# Mutational analysis of a minibinder designed against an Aeribacillus MpsC family protein

The target is a Na-translocating system protein of the MpsC family from Aeribacillus.

Target sequence: MFSQYILEVKDIIAQKLPPTLGDLKQAIMREYNQVNQMIFKVGVIEQKVNIFDNNILILAKHRRIPVLKIIDESDGALSNTVDRILIEKSKALLQKNFGERFGFEIQLILKDYIASKEMSVTLILLDKNVEEYLTG

Starting binder sequence: QASRSIKDLIDQLIDIVKILLDGLEDGGDFRRILEELREYLEDDDLSEEEQERLFRILIQLLRVIAAEMQRRRRRRQ

Modelled complex:
């Protein structure tokens, strides 16, 4: 009866919690980039993930959706409001995906984006140290 | 160098509007309509004048949705 063993191996290979902190950082980077592409329609040009105790800090460089720059010229209040709403949508999707993918219990997410610098900062606070989510 | 044709801007607006509509009760119907519009745009079924009108309509729609999202945020606080 190897079929159940094969299924367990496939589940491990397909996607489960990473065994090391370095592997977890890479998985976090991939999930963050997926969220960024979904919400901001662009890939991340550069990103750094720092994990410290129960904190995950992500610094990322990415372009703003270009039509928003066009709107800036005629209705800056509108484009700024859309920026804030997109940030709120990205935070919600990060919470959903990180919870589903990693089992994280997220206490809060803080996020801001500086369009003129094309830079964002995201701080994710967990209920416990990130190392307690590692499997091995 | 990306060309910023009006078709590209309309496509980007459709994407933004769809993201904002996520979670609104009647958003599903609007998402379907926006995808139909994108298909007409890709098939060159719209004149330049129609594309300019569509762009302006999408900007107004975005304004309405953004105001509604802000209103919902204030009620939760």
């Amino acid at each position: 009866m190897f079929s159940q063993y094969i299924l367990e191996v496939k589940d491990i290979i397909a996607q489960k919690l990473p065994p090391t902190l370095g592997d977890l950082k890479q998985a976090i980077m991939r999930e963050y980039n997926q969220v960024n592409q979904m919400i901001f329609k662009v890939g991340v040009i550069e990103q750094k993930v720092n994990i410290f105790d129960n904190n995950i800090l992500i610094l990322a460089k990415h372009r703003r959706i270009p039509v928003l720059k066009i709107i800036d010229e005629s209705d800056g209040a509108l484009s700024n409001t859309v920026d804030r709403i997109l940030i709120e949508k990205s935070k919600a999707l990060l919470q959903k995906n990180f919870g589903e993918r990693f089992g994280f219990e997220i206490q809060l997410i803080l996020k801001d984006y500086i369009a003129s610098k094309e830079m964002s900062v995201t701080l994710i606070l967990l209920d416990k140290n990130v190392e307690e989510y590692l499997t091995g | 160098q990306a060309s910023r044709s009006i078709k590209d801007l309309i496509d980007q607006l459709i994407d933004i509007v769809k993201i904002l509509l996520d979670g609104l009760e009647d958003g599903g119907d609007f998402r379907r309509i926006l995808e139909e519009l994108r298909e007409y745009l890709e098939d060159d079924d719209l004149s330049e004048e129609e594309q300019e009108r569509l762009f302006r309509i999408l900007i107004q729609l975005l304004r309405v949705i953004a105001a509604e999202m802000q209103r919902r945020r204030r009620r939760r606080q």

All structures and outcomes come from computational prediction of the interface, with nothing measured in the laboratory.

## Trial 1: I59D+L62V+Q70S

The binder mutations I59D+L62V+Q70S are predicted to diminish binding greatly. In the starting design, these helix 3 residues meet the target as follows: I59 against target I71, L62 against target L78 and V82, and Q70 against target T81. The variant cannot be placed reliably. A charge facing a nonpolar surface, together with two shortened side chains, plausibly undermines this packing. The starting design remains the parent, the best design so far, on which the next trial builds.

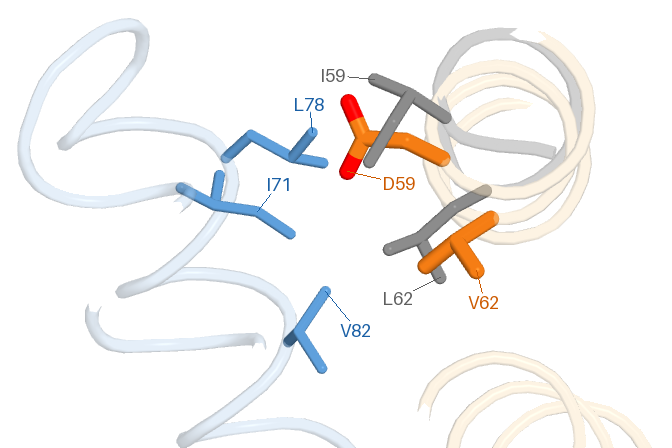
L62V and I59D overlaid on the parent's pose near target I71, L78 and V82, with old side chains gray, new ones orange and target residues blue. Only one of the repeated predictions is pictured each time, with dashes for its possible hydrogen bonds; some don't hold up in repeat predictions, and the text doesn't count them.

## Trial 2: L9Y+L20F+Q70E

L9Y+L20F+Q70E gives a predicted gain, and all three mutations are kept. On helix 1, Y9 retains the leucine's contacts with target V67 and I70 and adds target P66. F20 spans target V82, I85 and L86, of which L20 reached only I85. E70 still meets target T81, while binder L62 loses target L78. The aromatic rings probably cover these hydrophobic patches more fully, although no single mutation can be credited.

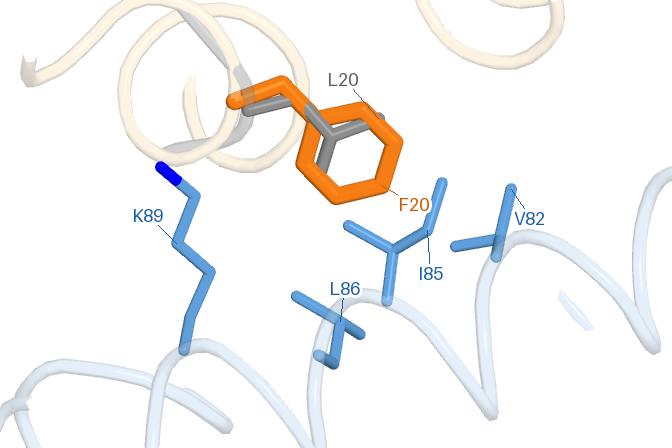
L20F with target V82, I85, L86 and K89.

## Trial 3: I19V+F55Y

I19V+F55Y is computed to be unfavorable, so the parent stands. V19, on helix 1, is one carbon smaller than isoleucine and keeps target I39, L86 and K89 but loses target K41. On helix 3, F55 rests against target V67, whereas Y55 only grazes target V67, I70 and I71. The added hydroxyl may suit this nonpolar patch poorly, but the trial does not separate the two mutations.

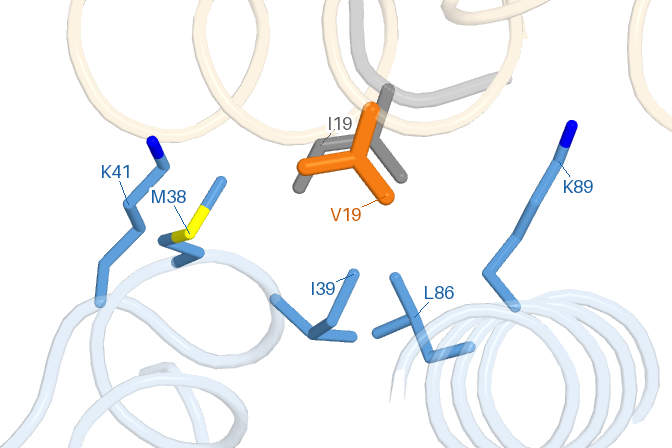
I19V with target M38, I39, K41, L86 and K89.

## Trial 4: I19V+R73A

I19V+R73A leaves predicted binding essentially unchanged and is not adopted. V19 again gives up target K41, and the backbone of binder F20 gains a hydrogen bond to target K89. Position 73, on helix 3, has no persistent target contact here as either arginine or alanine. The lost packing and the new hydrogen bond may roughly offset each other.

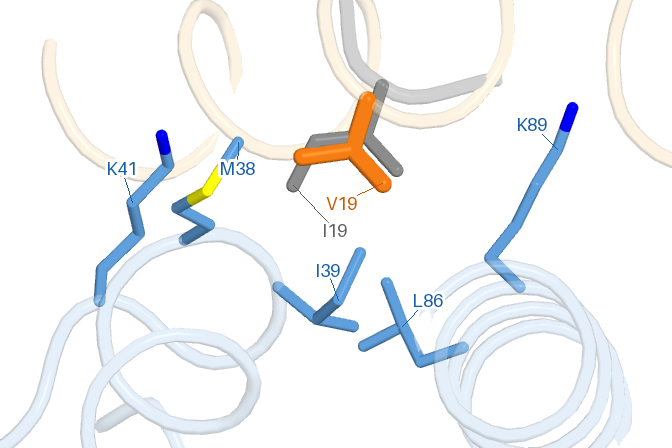
I19V beside target M38, I39, K41, L86 and K89.

## Trial 5: K7R+I19V+L58A

The K7R+I19V+L58A variant is a better predicted binder and becomes the parent. As in trial 4, V19 loses target K41 and the binder's F20 backbone bonds to target K89. Positions 7 (helix 1) and 58 (helix 3) make no lasting target contact before or after. I19V has now accompanied three different outcomes, which suggests that its partner mutations matter, but the contacts do not explain this gain.

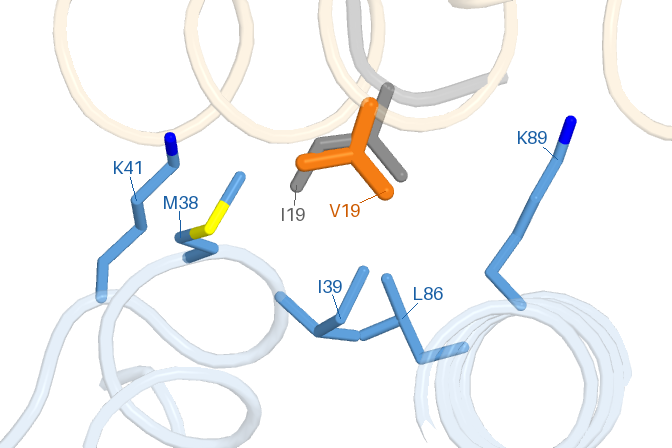
I19V among target M38, I39, K41, L86 and K89.

## Trial 6: F20L+E70Y

F20L+E70Y produces a large predicted loss and is discarded. L20 touches only target I85, giving up target V82 and L86 along with the backbone hydrogen bond to target K89. Y70 loses the glutamate's contact with target T81. Both positions also changed in trial 2, and the two results are consistent with the phenylalanine ring filling a surface that leucine cannot, though position 70 may contribute.

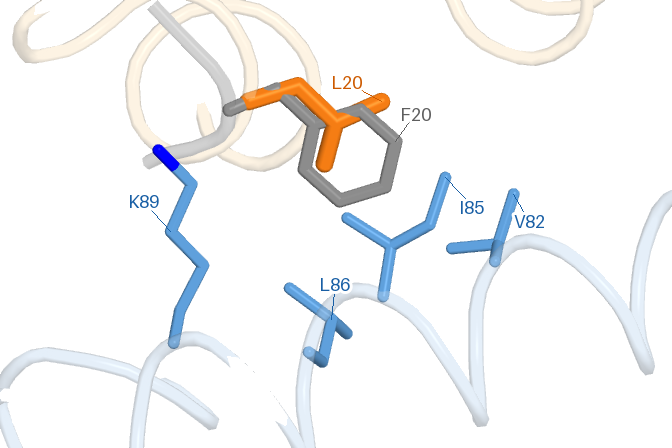
F20L with target V82, I85, L86 and K89.

## Trial 7: R4E+L34N

R4E+L34N is predicted to boost binding, and both mutations carry forward. In the binder's N-terminal loop, R4 has no stable partner on the target, whereas E4 lies against target P66. Target R63 is nearby, so a negative side chain may suit this site better than a positive one. Position 34, on helix 2, stays out of the interface, and any effect it has is presumably indirect.

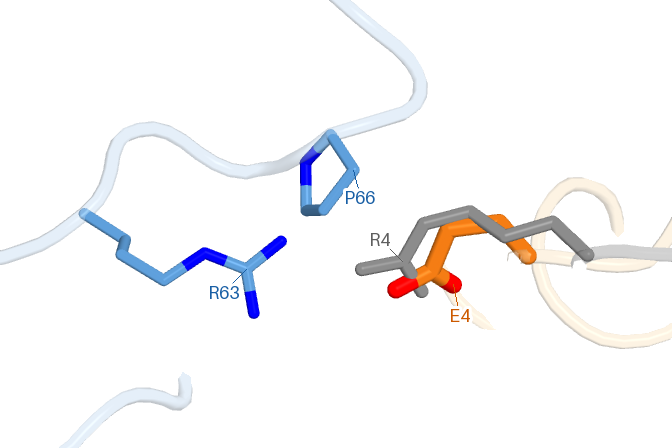
R4E with target R63 and P66.

## Trial 8: L13R+M69K

L13R+M69K is computed to be strongly unfavorable, and the parent is retained. Binder L13 (helix 1) and M69 (helix 3) originally contact target V67 and I85, respectively. The variant docks differently, with R13 and K69 both forming salt bridges to target D112 and R13 lying against target I114. The likely reading is that the original hydrophobic site cannot accommodate these charges. New salt bridges in a displaced pose need not signal improvement.

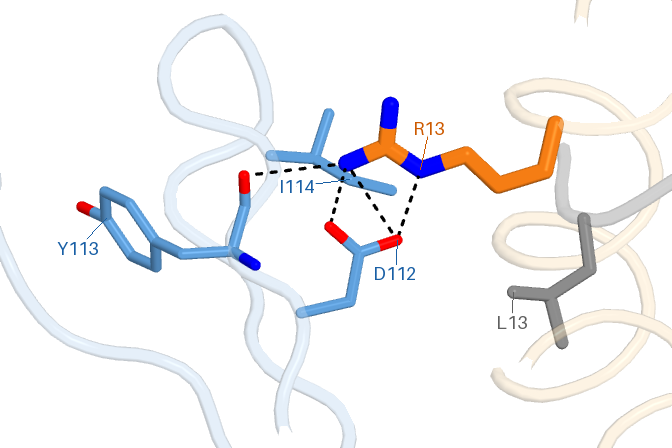
L13R with target D112, Y113 and I114, with the parent binder overlaid on the new pose.

## Trial 9: Q12R+F20L+E70R

With Q12R+F20L+E70R, the design is a much poorer predicted binder and is set aside. In the parent, Q12 on helix 1 fits against target I65, P66 and V67 and hydrogen-bonds to the backbone of that valine. F20 covers target V82, I85 and L86, and E70 lightly brushes target T81 and R84. The variant has no dependable docked structure, so causes can only be inferred: R12 may disrupt the hydrogen bond, L20 offers less surface, and R70 could repel target R84.

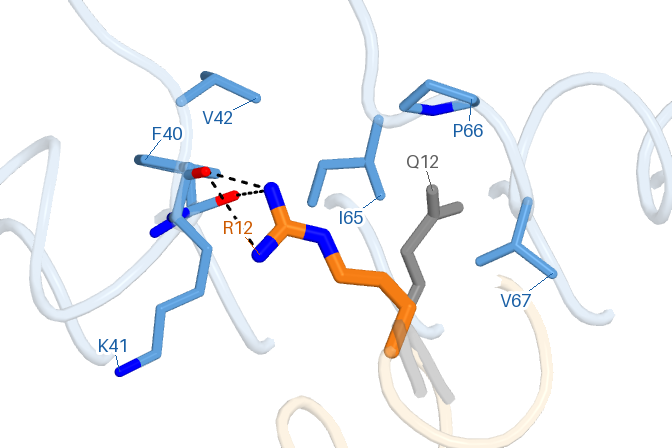
Q12R with target F40, K41, V42, I65, P66 and V67.

## Trial 10: Y9F+I59L+L62F

Y9F+I59L+L62F is predicted to diminish binding sharply and is not kept. F9 preserves the tyrosine's contacts with target P66, V67 and I70, L59 still meets target I71, and F62 adds target I71 and L78 to the contact with target V82. Elsewhere, binder D22 loses its backbone hydrogen bond to target K89, and binder F55 loses target V67. The bulkier F62 may shift how the helices sit, but these modest contact changes do not fully explain so large a loss.

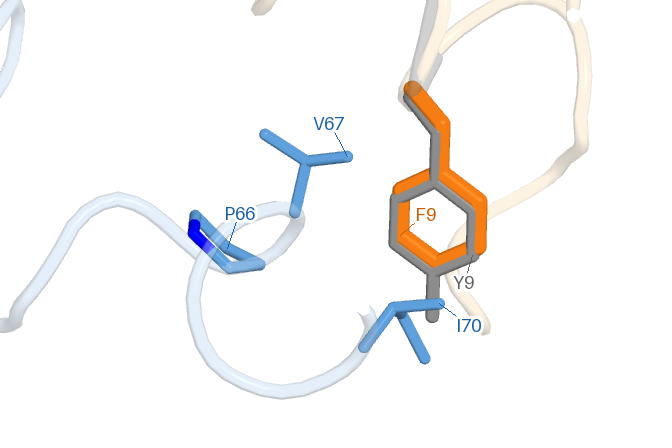
Y9F with target P66, V67 and I70.

## Trial 11: Q12L+V19L

Q12L+V19L brings a large predicted loss, leaving the parent in place. L12 keeps target I65 and V67 and trades target P66 for K41, but it has no amide to bond with the target V67 backbone. L19 retains target I39 and loses target K89. Binder I16 also loses target L68, and the F20 backbone no longer bonds to target K89. These changes suggest that helix 1 needs polar anchoring and a close fit as well as hydrophobicity.

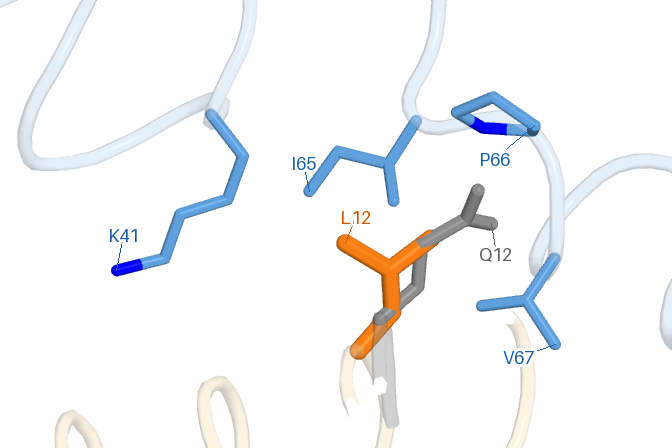
Q12L with target K41, I65, P66 and V67.

## Trial 12: D22V+D29E

D22V+D29E is computed to be favorable, and the variant becomes the parent. Residue 22, in the loop after helix 1, hydrogen-bonds to target K89 through its backbone, so the bond survives the change from aspartate to valine. Residue 29, on helix 2, has no sustained target contact in either form. The contacts offer no explanation for the gain.

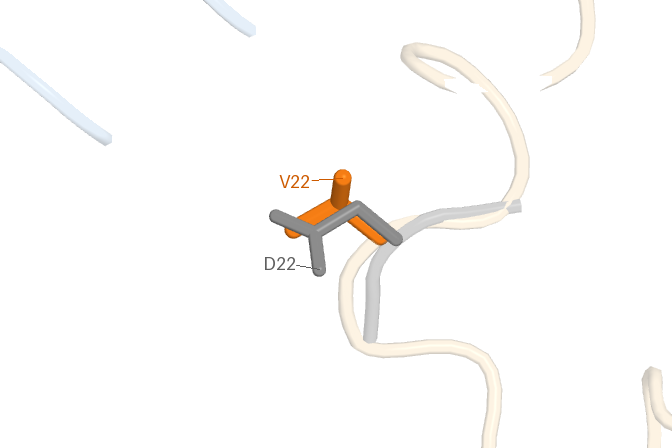
D22V, with no target residue near enough to be shown.

## Trial 13: Y9L+L13Y

Y9L+L13Y makes a far poorer predicted binder, and neither mutation is kept. In the parent, Y9 covers target P66, V67 and I70, and L13 sits against the same valine. The variant yields no trustworthy binding geometry. Leucine at position 9 did dock in the starting design, so crowding by Y13 is a plausible cause, perhaps compounded by removal of the ring at position 9.

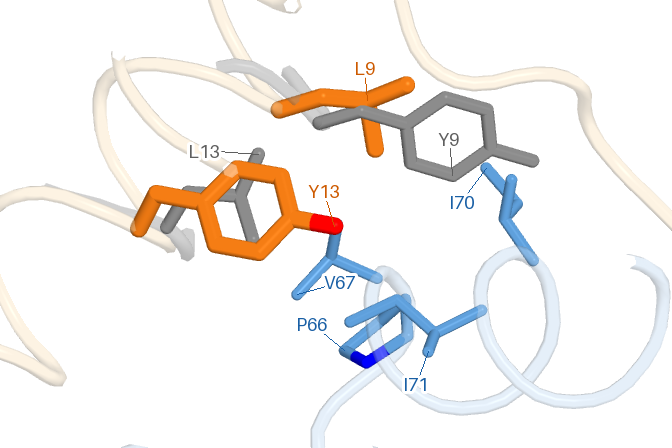
Y9L and L13Y with target P66, V67, I70 and I71.

## Trial 14: S3R+D8R+R73A

S3R+D8R+R73A results in a predicted loss and is dropped. Positions 3 (N-terminal loop) and 8 (helix 1) do not engage the target consistently in either design. In this parent, R73 lies near the like-charged target R84, and alanine removes that pairing, while binder I16 loses target V82. Since R73A was part of a neutral variant in trial 4, the added positive charge near the N-terminus may be responsible, although no direct contact shows this.

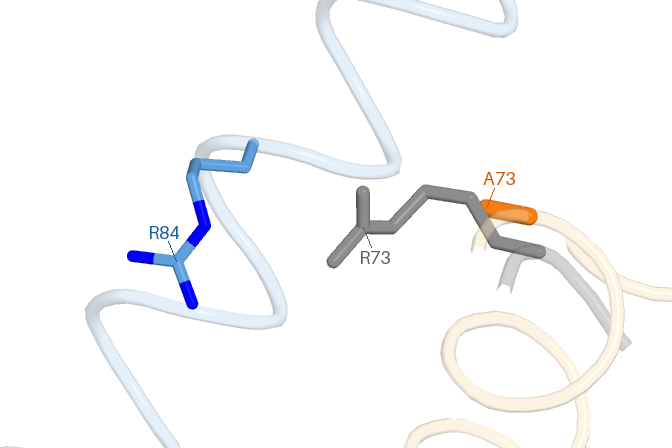
R73A with target R84.

## Trial 15: Y9W+R73L

Y9W+R73L is computed to be highly unfavorable, so the parent is unchanged. W9 keeps target V67 and I70 but loses target P66. L73 ends the close approach of positive charge to target R84 without forming a contact of its own. The larger indole may fit this patch less well than the tyrosine ring does. As in trial 14, removing an apparent repulsion is not enough to improve the design.

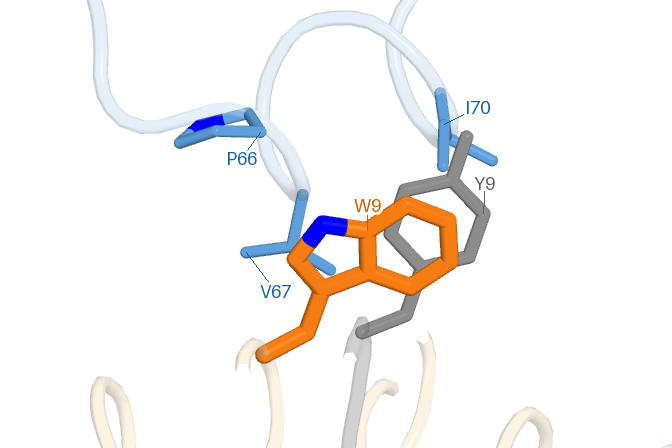
Y9W with target P66, V67 and I70.

## Trial 16: D15W+I57Q

D15W+I57Q is predicted to boost binding, and both mutations are adopted. On helix 1, D15 touches only target K41, whereas W15 also reaches target M38 and hydrogen-bonds to the backbone of target I39. Target K41 gains a salt bridge with binder D11 and a contact with binder Q12, while target L78 exchanges binder R63 for binder L62. Position 57, on helix 3, remains outside the interface. Tryptophan offers both a broad surface and a hydrogen-bond donor, which may account for the gain, though its effect is not isolated.

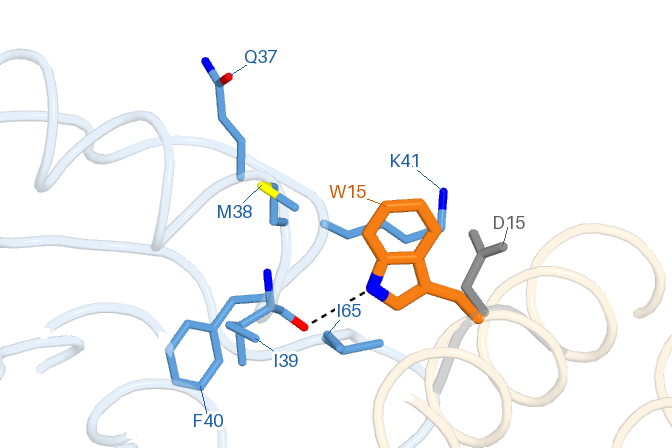
D15W with target Q37, M38, I39, F40, K41 and I65.

## Trial 17: W15N+I59V

W15N+I59V is computed to be about neutral, and the parent is kept. N15 retains target K41 but loses target M38 and the bond to target I39. V59 leaves target I71 and only skims target L78. Binder D11 and Q12 lose target K41, binder V19 loses target L86, and binder R63 regains target L78. The contacts do not explain why these losses cost so little, and the result cautions against treating W15 or I59 as essential.

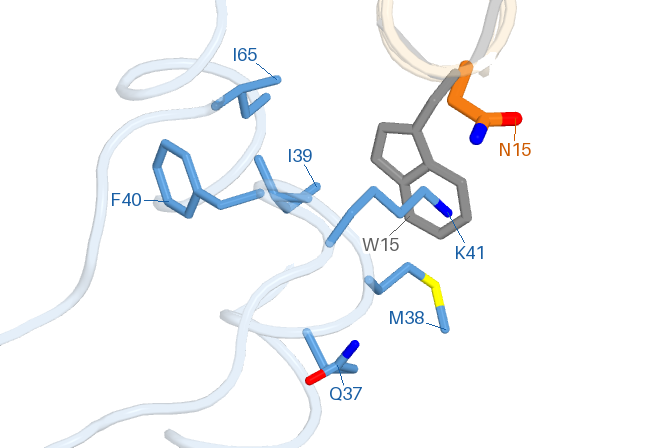
W15N with target Q37, M38, I39, F40, K41 and I65.

## Final design

The best design is the trial 16 variant, a much better predicted binder than the start, with a confidently modelled interface. It carries R4E+K7R+L9Y+D15W+I19V+L20F+D22V+D29E+L34N+I57Q+L58A+Q70E.

Final binder sequence: QASESIRDYIDQLIWIVKVFLVGLEDGGEFRRINEELREYLEDDDLSEEEQERLFRQAIQLLRVIAAEMERRRRRRQ

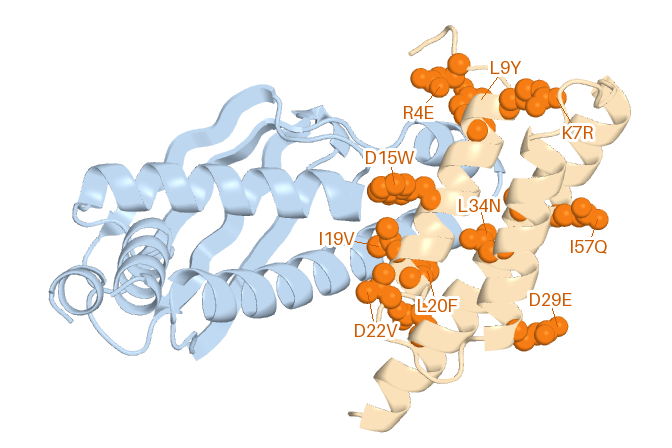
The final complex, with the target pale blue, the binder pale orange and side chains that differ from the start shown as orange spheres.

## What the predictions favor

The predictions favor a closely fitted hydrophobic face on binder helices 1 and 3, supported by hydrogen bonds and complementary charges. Because every trial combines mutations, preferences at single positions are inferences.

Helix 1 carries most of the interface. The target patch from I65 to I71 favors binder tyrosine at 9, glutamine at 12 to bond with the target V67 backbone, and aliphatic side chains at 13 and 16. Phenylalanine at 20 covers target V82, I85 and L86, valine suffices at 19, and the backbones of 20 and 22 bond to target K89. Tryptophan at 15 extends the interface to target M38 and I39, although a variant with asparagine does about as well.

On helix 3, nonpolar F55, I59, L62 and M69 cover target V67, I71, L78, V82 and I85. Around this core, binder E4, D11 and E70 form salt bridges with target R63, K41 and R84, respectively, and binder R63 pairs with target D75.

The predictions disfavor variants that put charge at binder positions 13, 59 or 69, replace Q12, or shrink F20 to leucine. Even conservative replacements at 9, 55 and 62 appear in poorer predicted binders, so this target seems to require a matching shape as well as nonpolar chemistry.